User: Which surface of the target, a bacterial TOBE domain protein, does this minibinder cover?

Target: MKTSARNQFEGKVVELIEGAVMTEVKVDVSDSVHVCATITNEGKEFLGLKVGDTVGAIIKASSIILSKSKLKTSARNNIQGSVSEVIRGAVNSEVKISIGNSVVCAVVTNESVDDLSIAKGDNIYAIFKASSVILVA

Starting binder: SSPSEKALFFYFLDLMRFFADDDEELEEFLEEMSEEEFEELFEKVRKAKSTLEMVDIAEKFFLQ

The predicted pose of the binder on its target:
């Protein structure tokens, strides 16, 4: 990973589903947006997570998949927004997405921006796996 | 180590894995670290005042 860009969502834990080795965490962030994370049971223990706690959820800009169509995928996070800015670099572009009052940054290849015709004002979906989210408490 | 220190160690490993591009890069970083470097980094993480500070410490390590 060459880019250090990351996204942080602050919200409240609304659900914890503990499995044998992993716990699925649902975080209610602003504007009816939920973020799902999958963490180890040891990580849950360290963070001391309980329903109602305020947490931060962090996802790398490079871990976000963009689609202009609503897709059904196995990824638990699929958040609708609109493109507010496209910043083209040498190989990769930063795509900034307005989701309610928040801005999410995704980093994708320039070829992807061209192939999908991603432009300011477009409706777009940010897709990422729960396992790609790290929690801070 | 104690149960709480075990939990911290696993959270630290989760942070390292989060910032690494892949498992091969993570393995290379860990193999190239001296025991003294690892202990110093983990001690910084142990003394952090918040989990966000732990994230910042791990991120800084990967950007050096």
């Amino acid at each position: 990973m060459k880019t250090s860009a990351r996204n942080q969502f602050e919200g409240k834990v609304v659900e914890l589903i503990e499995g044998a080795v992993m716990t699925e965490v649902k975080v209610d962030v602003s504007d009816s947006v939920h973020v799902c994370a999958t963490i180890t049971n040891e990580g849950k223990e360290f963070l001391g997570l309980k329903v109602g706690d305020t947490v931060g959820a962090i996802i790398k800009a490079s871990s976000i998949i963009l689609s202009k169509s609503k897709l059904k995928t196995s990824a638990r996070n699929n958040i609708q927004g609109s493109v507010s800015e496209v910043i083209r670099g040498a190989v990769n572009s930063e795509v900034k997405i307005s989701i309610g009052n928040s801005v999410v940054c995704a980093v994708v290849t320039n070829e992807s921006v061209d192939d999908l015709s991603i432009a300011k004002g477009d409706n777009i979906y940010a897709i990422f796996k729960a396992s790609s989210v790290i929690l801070v408490a | 180590s104690s149960p709480s220190e075990k939990a911290l160690f696993f959270y630290f490993l989760d942070l390292m894995r989060f910032f690494a591009d892949d498992d091969e890069e993570l393995e290379e970083f860990l193999e190239e670290m001296s025991e003294e470097e690892f202990e110093e980094l983990f001690e910084k993480v142990r003394k952090a005042k918040s989990t966000l500070e732990m994230v910042d410490i791990a991120e800084k390590f990967f950007l050096q």

Expert: Its first and fourth helices cover the target helix bearing Glu42 and Phe46, plus strands carrying Arg6, Thr40, Ile58 and Ile134. All structures and outcomes here are computed predictions, not assay results.

User: Each step alters the best design so far, the parent sequence. Could V55S weaken the interaction?

Expert: Yes, it likely does. In helix 4, valine rests against target Ile58, whereas serine yields no reliable pose, suggesting that this spot needs a nonpolar side chain.

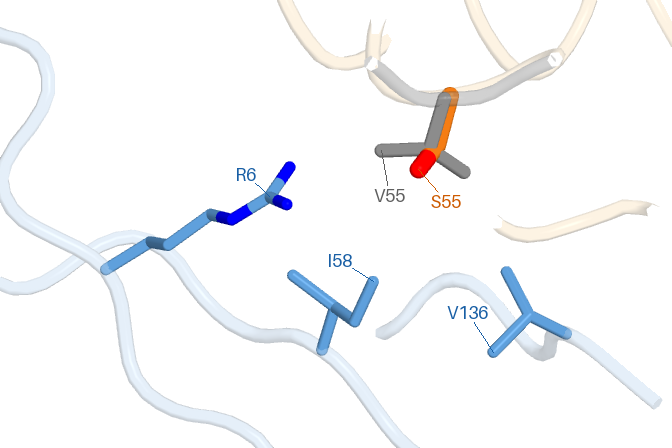
V55S near target Arg6, Ile58 and Val136, with the old side chain gray, the new orange and target residues blue. Dashes in these pictures mark polar contacts in a single prediction; only those that persist from model to model count as bonds in the text.

User: Does Y11I enhance affinity?

Expert: No, predicted affinity is diminished. This helix 1 tyrosine lies against target Phe46 and Leu47 and hydrogen-bonds to the Leu135 backbone. With isoleucine the binder cannot be placed confidently, perhaps for want of the ring and hydroxyl.

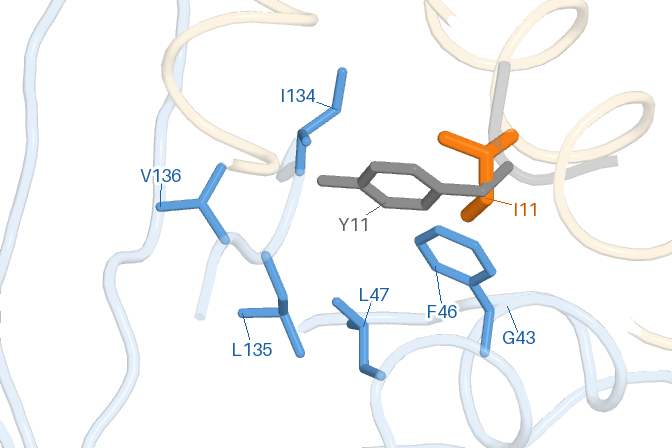
Y11I with target Phe46, Leu47 and Leu135.

User: Tell me what T51S does to affinity.

Expert: It raises predicted affinity and is carried forward. In helix 4, serine keeps threonine's contact with target Val136 and hydrogen bond to the Ala137 backbone, but leaves Leu47. Binder Asp21 also gains a salt bridge to target Lys2. Threonine's methyl group appears dispensable.

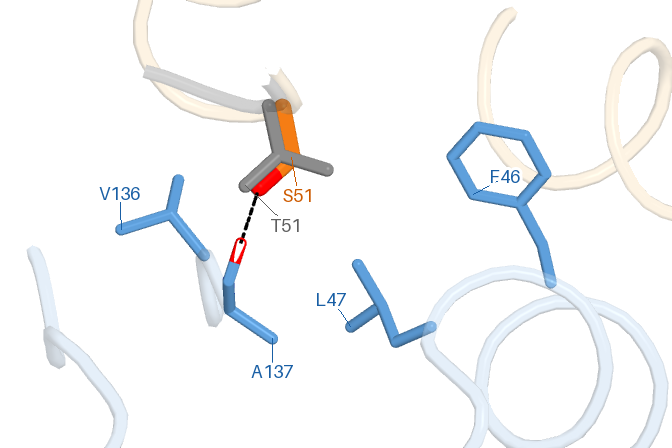
T51S with target Leu47, Val136 and Ala137.

User: Tighter or looser binding after E59I?

Expert: Much looser, as modelled. The helix 4 glutamate forms a salt bridge with target Arg6. Isoleucine gives no dependable pose, so that charge pairing probably helps position the helix.

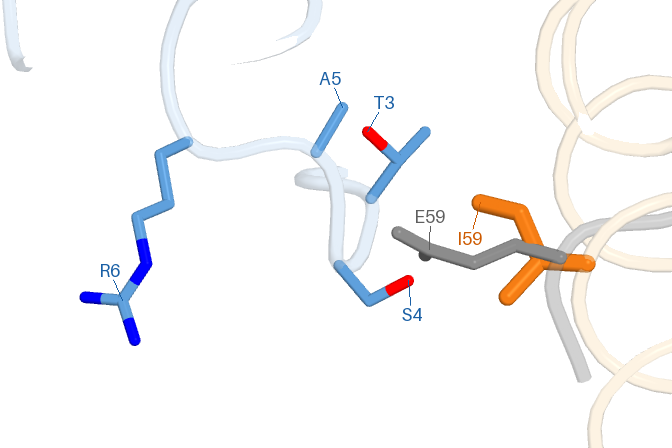
E59I with target Ser4 and Arg6.

User: Can M54V be regarded as beneficial?

Expert: No, it is predicted to be detrimental. Methionine reaches from helix 4 to target Phe46, while valine, presumably too short, makes no lasting contact. Binder Asp21 also loses its bridge to target Lys2.

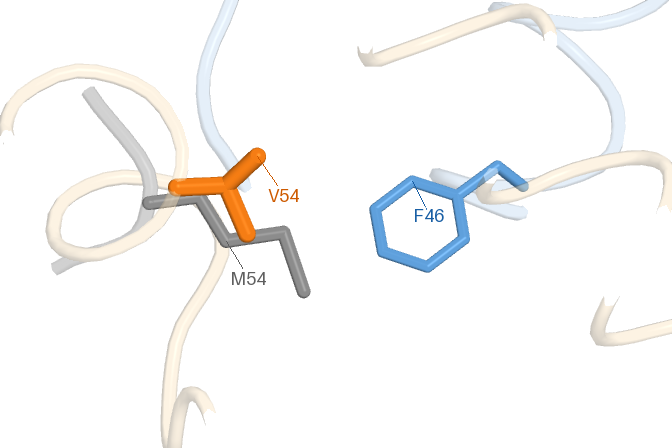
M54V with target Phe46.

User: Could A7N weaken the interaction?

Expert: Unlikely; it should strengthen it, and it joins T51S in the parent sequence. In helix 1, alanine touches target Glu45 and Phe46, and asparagine touches Glu42 and Phe46. Binder Lys6, Phe10 and Asp14 gain contacts with target Glu42, Thr40 and Ile39 respectively, suggesting a better-seated helix.

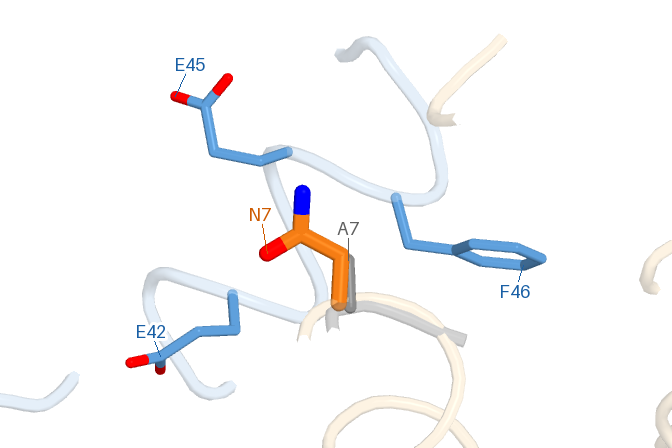
A7N with target Glu42, Glu45 and Phe46.

User: Does D56N show enhanced affinity over that parent sequence?

Expert: No, computed affinity is diminished. A salt bridge from helix 4 to target Arg6 becomes a hydrogen bond, and the contacts just gained by binder Phe10 and Asp14 disappear. The arginine seems to prefer a charged partner.

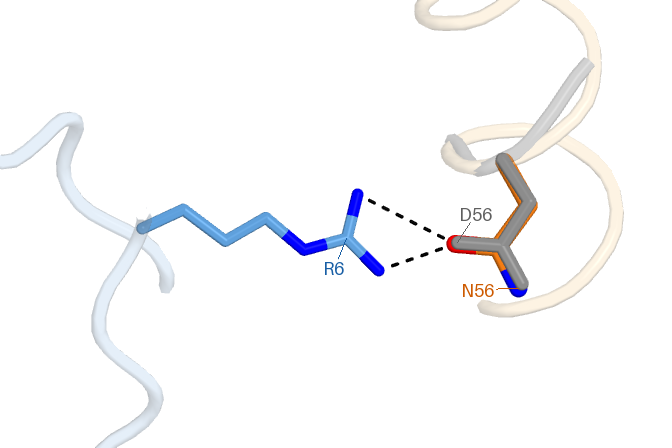
D56N with target Arg6.

User: Tell me what L8A does to affinity.

Expert: It is expected to lower it. Both side chains meet target Phe46 from helix 1, but alanine probably covers less of the ring.

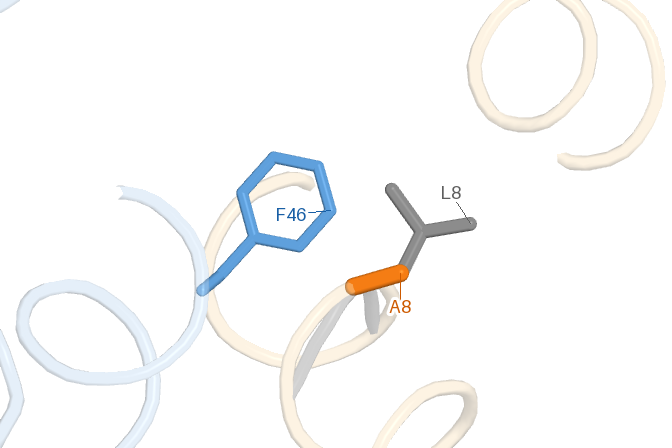
L8A with target Phe46.

User: Tighter or looser after D14T?

Expert: Far looser, by prediction. This helix 1 aspartate nestles against target Ile39 and Thr40, hydrogen-bonding to the latter's backbone and side chain. Threonine only grazes target Thr40 and Ile134, and binder Phe10, Phe18 and Phe19 lose contacts too. The carboxylate may anchor this whole stretch.

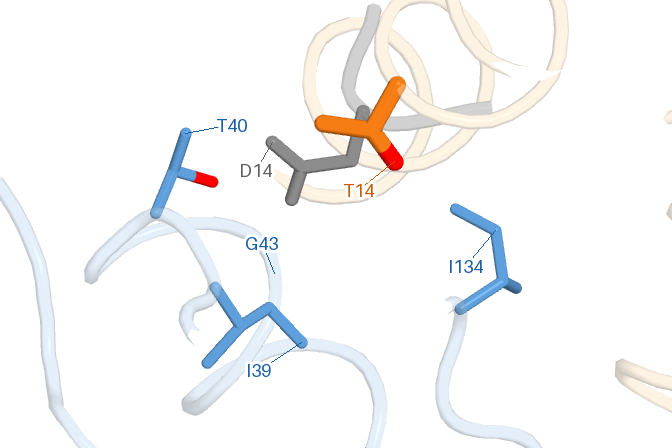
D14T with target Ile39, Thr40 and Ile134.

User: Is K6M beneficial for engaging the target?

Expert: No, it is predicted to be inconsequential and is not kept. Methionine gives up lysine's salt bridge from helix 1 to target Glu42, so that pairing apparently adds little.

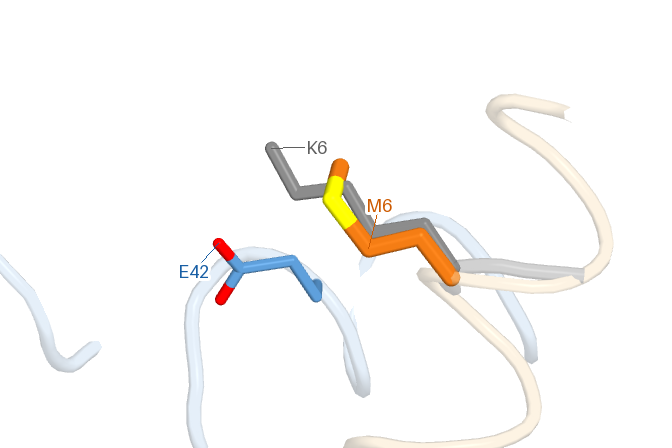
K6M with target Glu42.

User: Could N7F weaken the interaction?

Expert: Yes, it likely weakens it greatly. Phenylalanine retains target Glu42 and Phe46 and adds Gly43, while binder Leu52 reaches target Val136. However, binder Phe10 loses target Thr40, and binder Asp14 loses target Ile39 and its bond to the Thr40 backbone. The bulky ring may push helix 1 out of place.

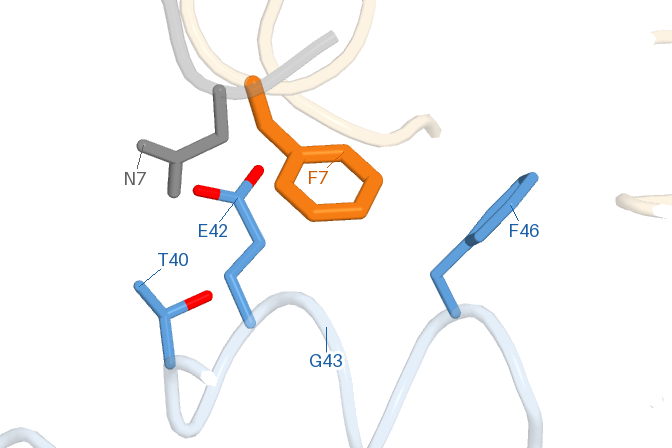
N7F with target Thr40, Glu42, Gly43 and Phe46, the old binder overlaid on the new pose.

User: Does D21H enhance affinity?

Expert: No, modelled affinity is diminished. In the current parent sequence, this loop aspartate pairs with target Lys60. Histidine finds no stable partner, and binder Phe10, Asp14 and Phe19 lose contacts, hinting at a disturbance spreading into helix 1.

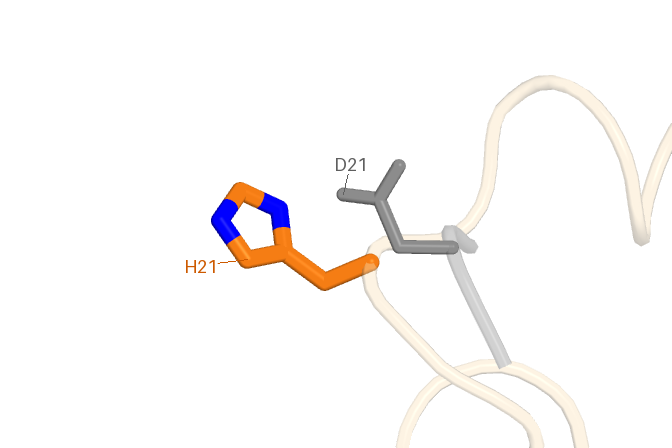
D21H, the old binder overlaid on the new pose, with no target residue near enough to draw.

User: Tell me what L8K does to affinity.

Expert: It sharply lowers predicted affinity. Lysine still meets target Phe46, and binder Leu52 gains target Val136, but binder Lys6, Phe10 and Asp14 lose contacts. A charge is probably costly on this nonpolar patch.

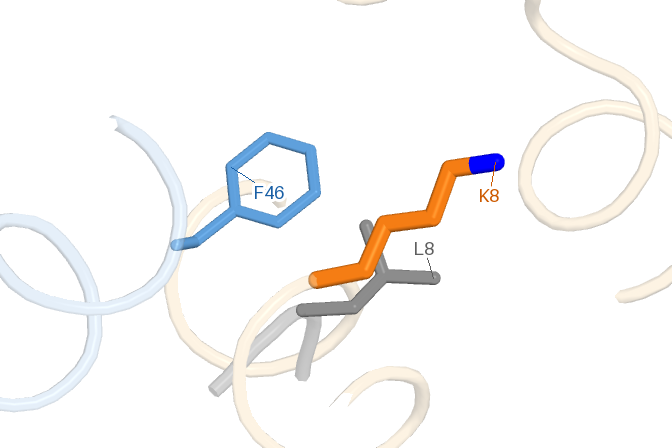
L8K with target Phe46.

User: Tighter or looser after D21G?

Expert: Tighter in the prediction, so the change is kept. Like histidine, glycine gives up the salt bridge to target Lys60, so that loss cannot explain their opposite outcomes. Glycine may let the loop adopt a more favorable backbone shape.

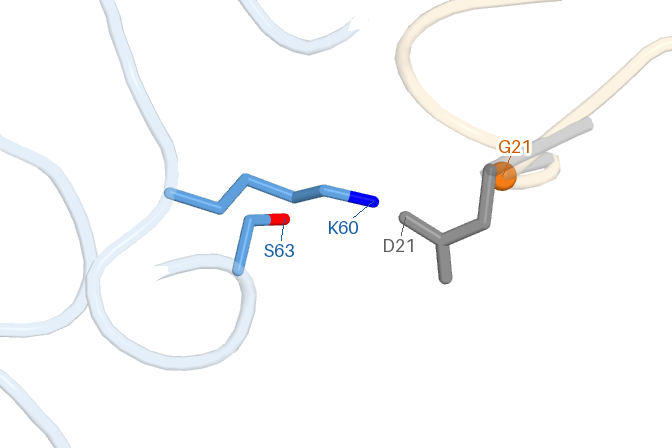
D21G with target Lys60 and Ser63.

User: Can E28K be regarded as beneficial?

Expert: No, it is computed to be inconsequential, and the parent sequence stays. Neither side chain at this helix 2 position consistently touches the target, which may be why reversing the charge matters little.

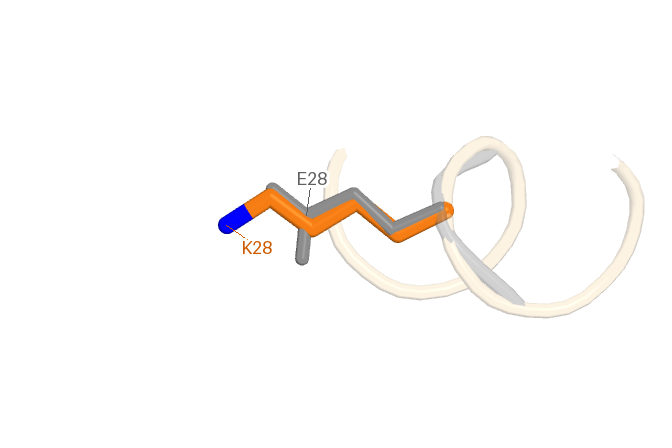
E28K, with no target residue near enough to draw.

User: Could L8Y weaken the interaction?

Expert: Unlikely; it should stay similar, and leucine remains. Tyrosine also lies against target Phe46, though binder Phe10 loses target Thr40. Taken with alanine and lysine, this suggests that the position needs uncharged bulk.

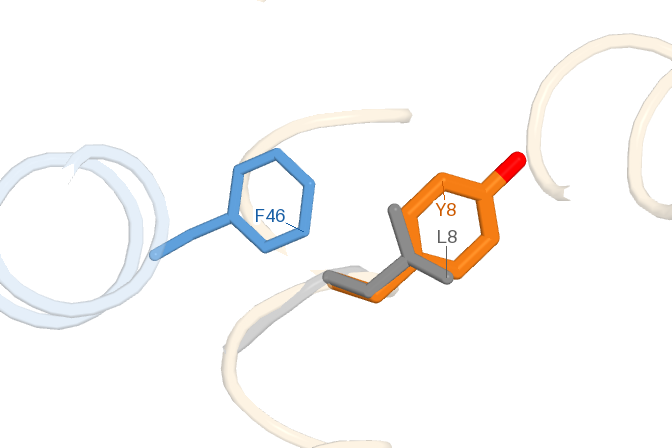
L8Y with target Phe46.

User: Does P3E enhance affinity?

Expert: No, predicted affinity is comparable, so proline stays. Neither residue holds a target contact from the start of helix 1. Binder Lys6 loses its bridge to target Glu42, again at little apparent cost.

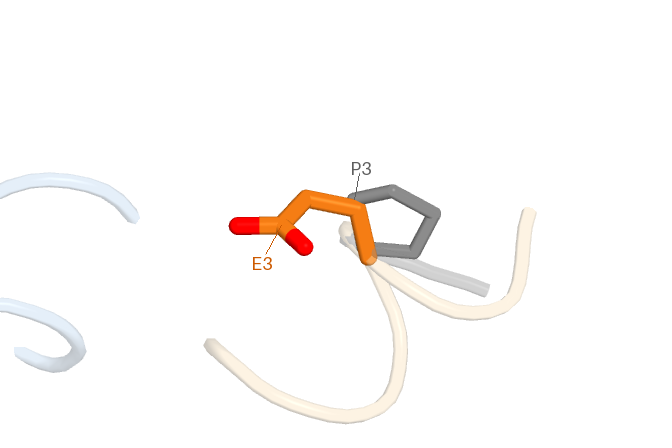
P3E, with no target residue close enough to show.

User: Tell me what K6R does to affinity.

Expert: It should leave it about unchanged, and is not adopted. Arginine preserves the salt bridge to target Glu42 without lysine's close packing, consistent with a tolerant position.

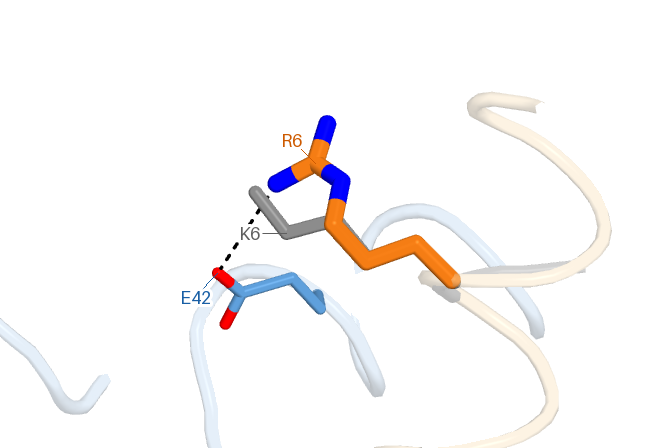
K6R with target Glu42.

User: Which design comes out best?

Expert: The one carrying A7N/D21G/T51S, which has a confidently modelled interface and is predicted to bind far better than the start.

Final binder: SSPSEKNLFFYFLDLMRFFAGDDEELEEFLEEMSEEEFEELFEKVRKAKSSLEMVDIAEKFFLQ

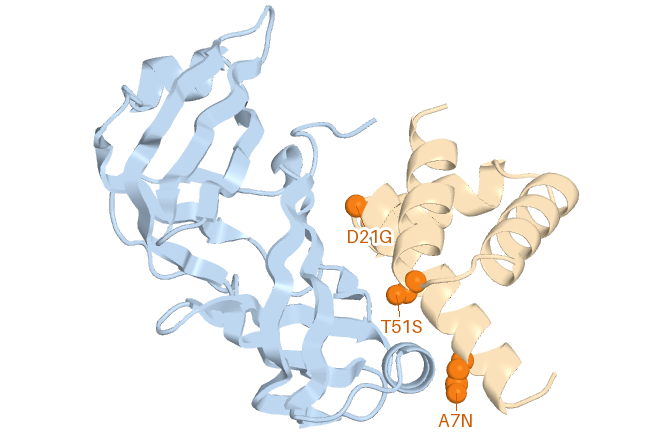
The final complex, target pale blue and binder pale orange, with side chains that differ from the start as orange spheres.

User: What does this target want from a binder?

Expert: Along binder helix 1, the predictions favor Asp14 hydrogen-bonding to target Thr40, Tyr11 spanning target Phe46 and the Leu135 backbone, and leucine or tyrosine at position 8 against target Phe46. Asparagine suits position 7 better than alanine or phenylalanine. Binder Leu15 and Phe18 cover target Ile134, though no step tests them.

Along helix 4, they favor long, nonpolar Met54 on target Phe46, Val55 on target Ile58, small Ser51 by the target's Ala137 backbone, and acidic Asp56 and Glu59 facing target Arg6. Glycine is preferred at loop position 21, while binder positions 3, 6 and 28 tolerate the changes tried.

The predictions argue against a bulky ring at binder position 7, alanine or lysine at 8, histidine at 21, shrinking the side chains at 11, 54 or 55, and removing the acids at 14, 56 or 59.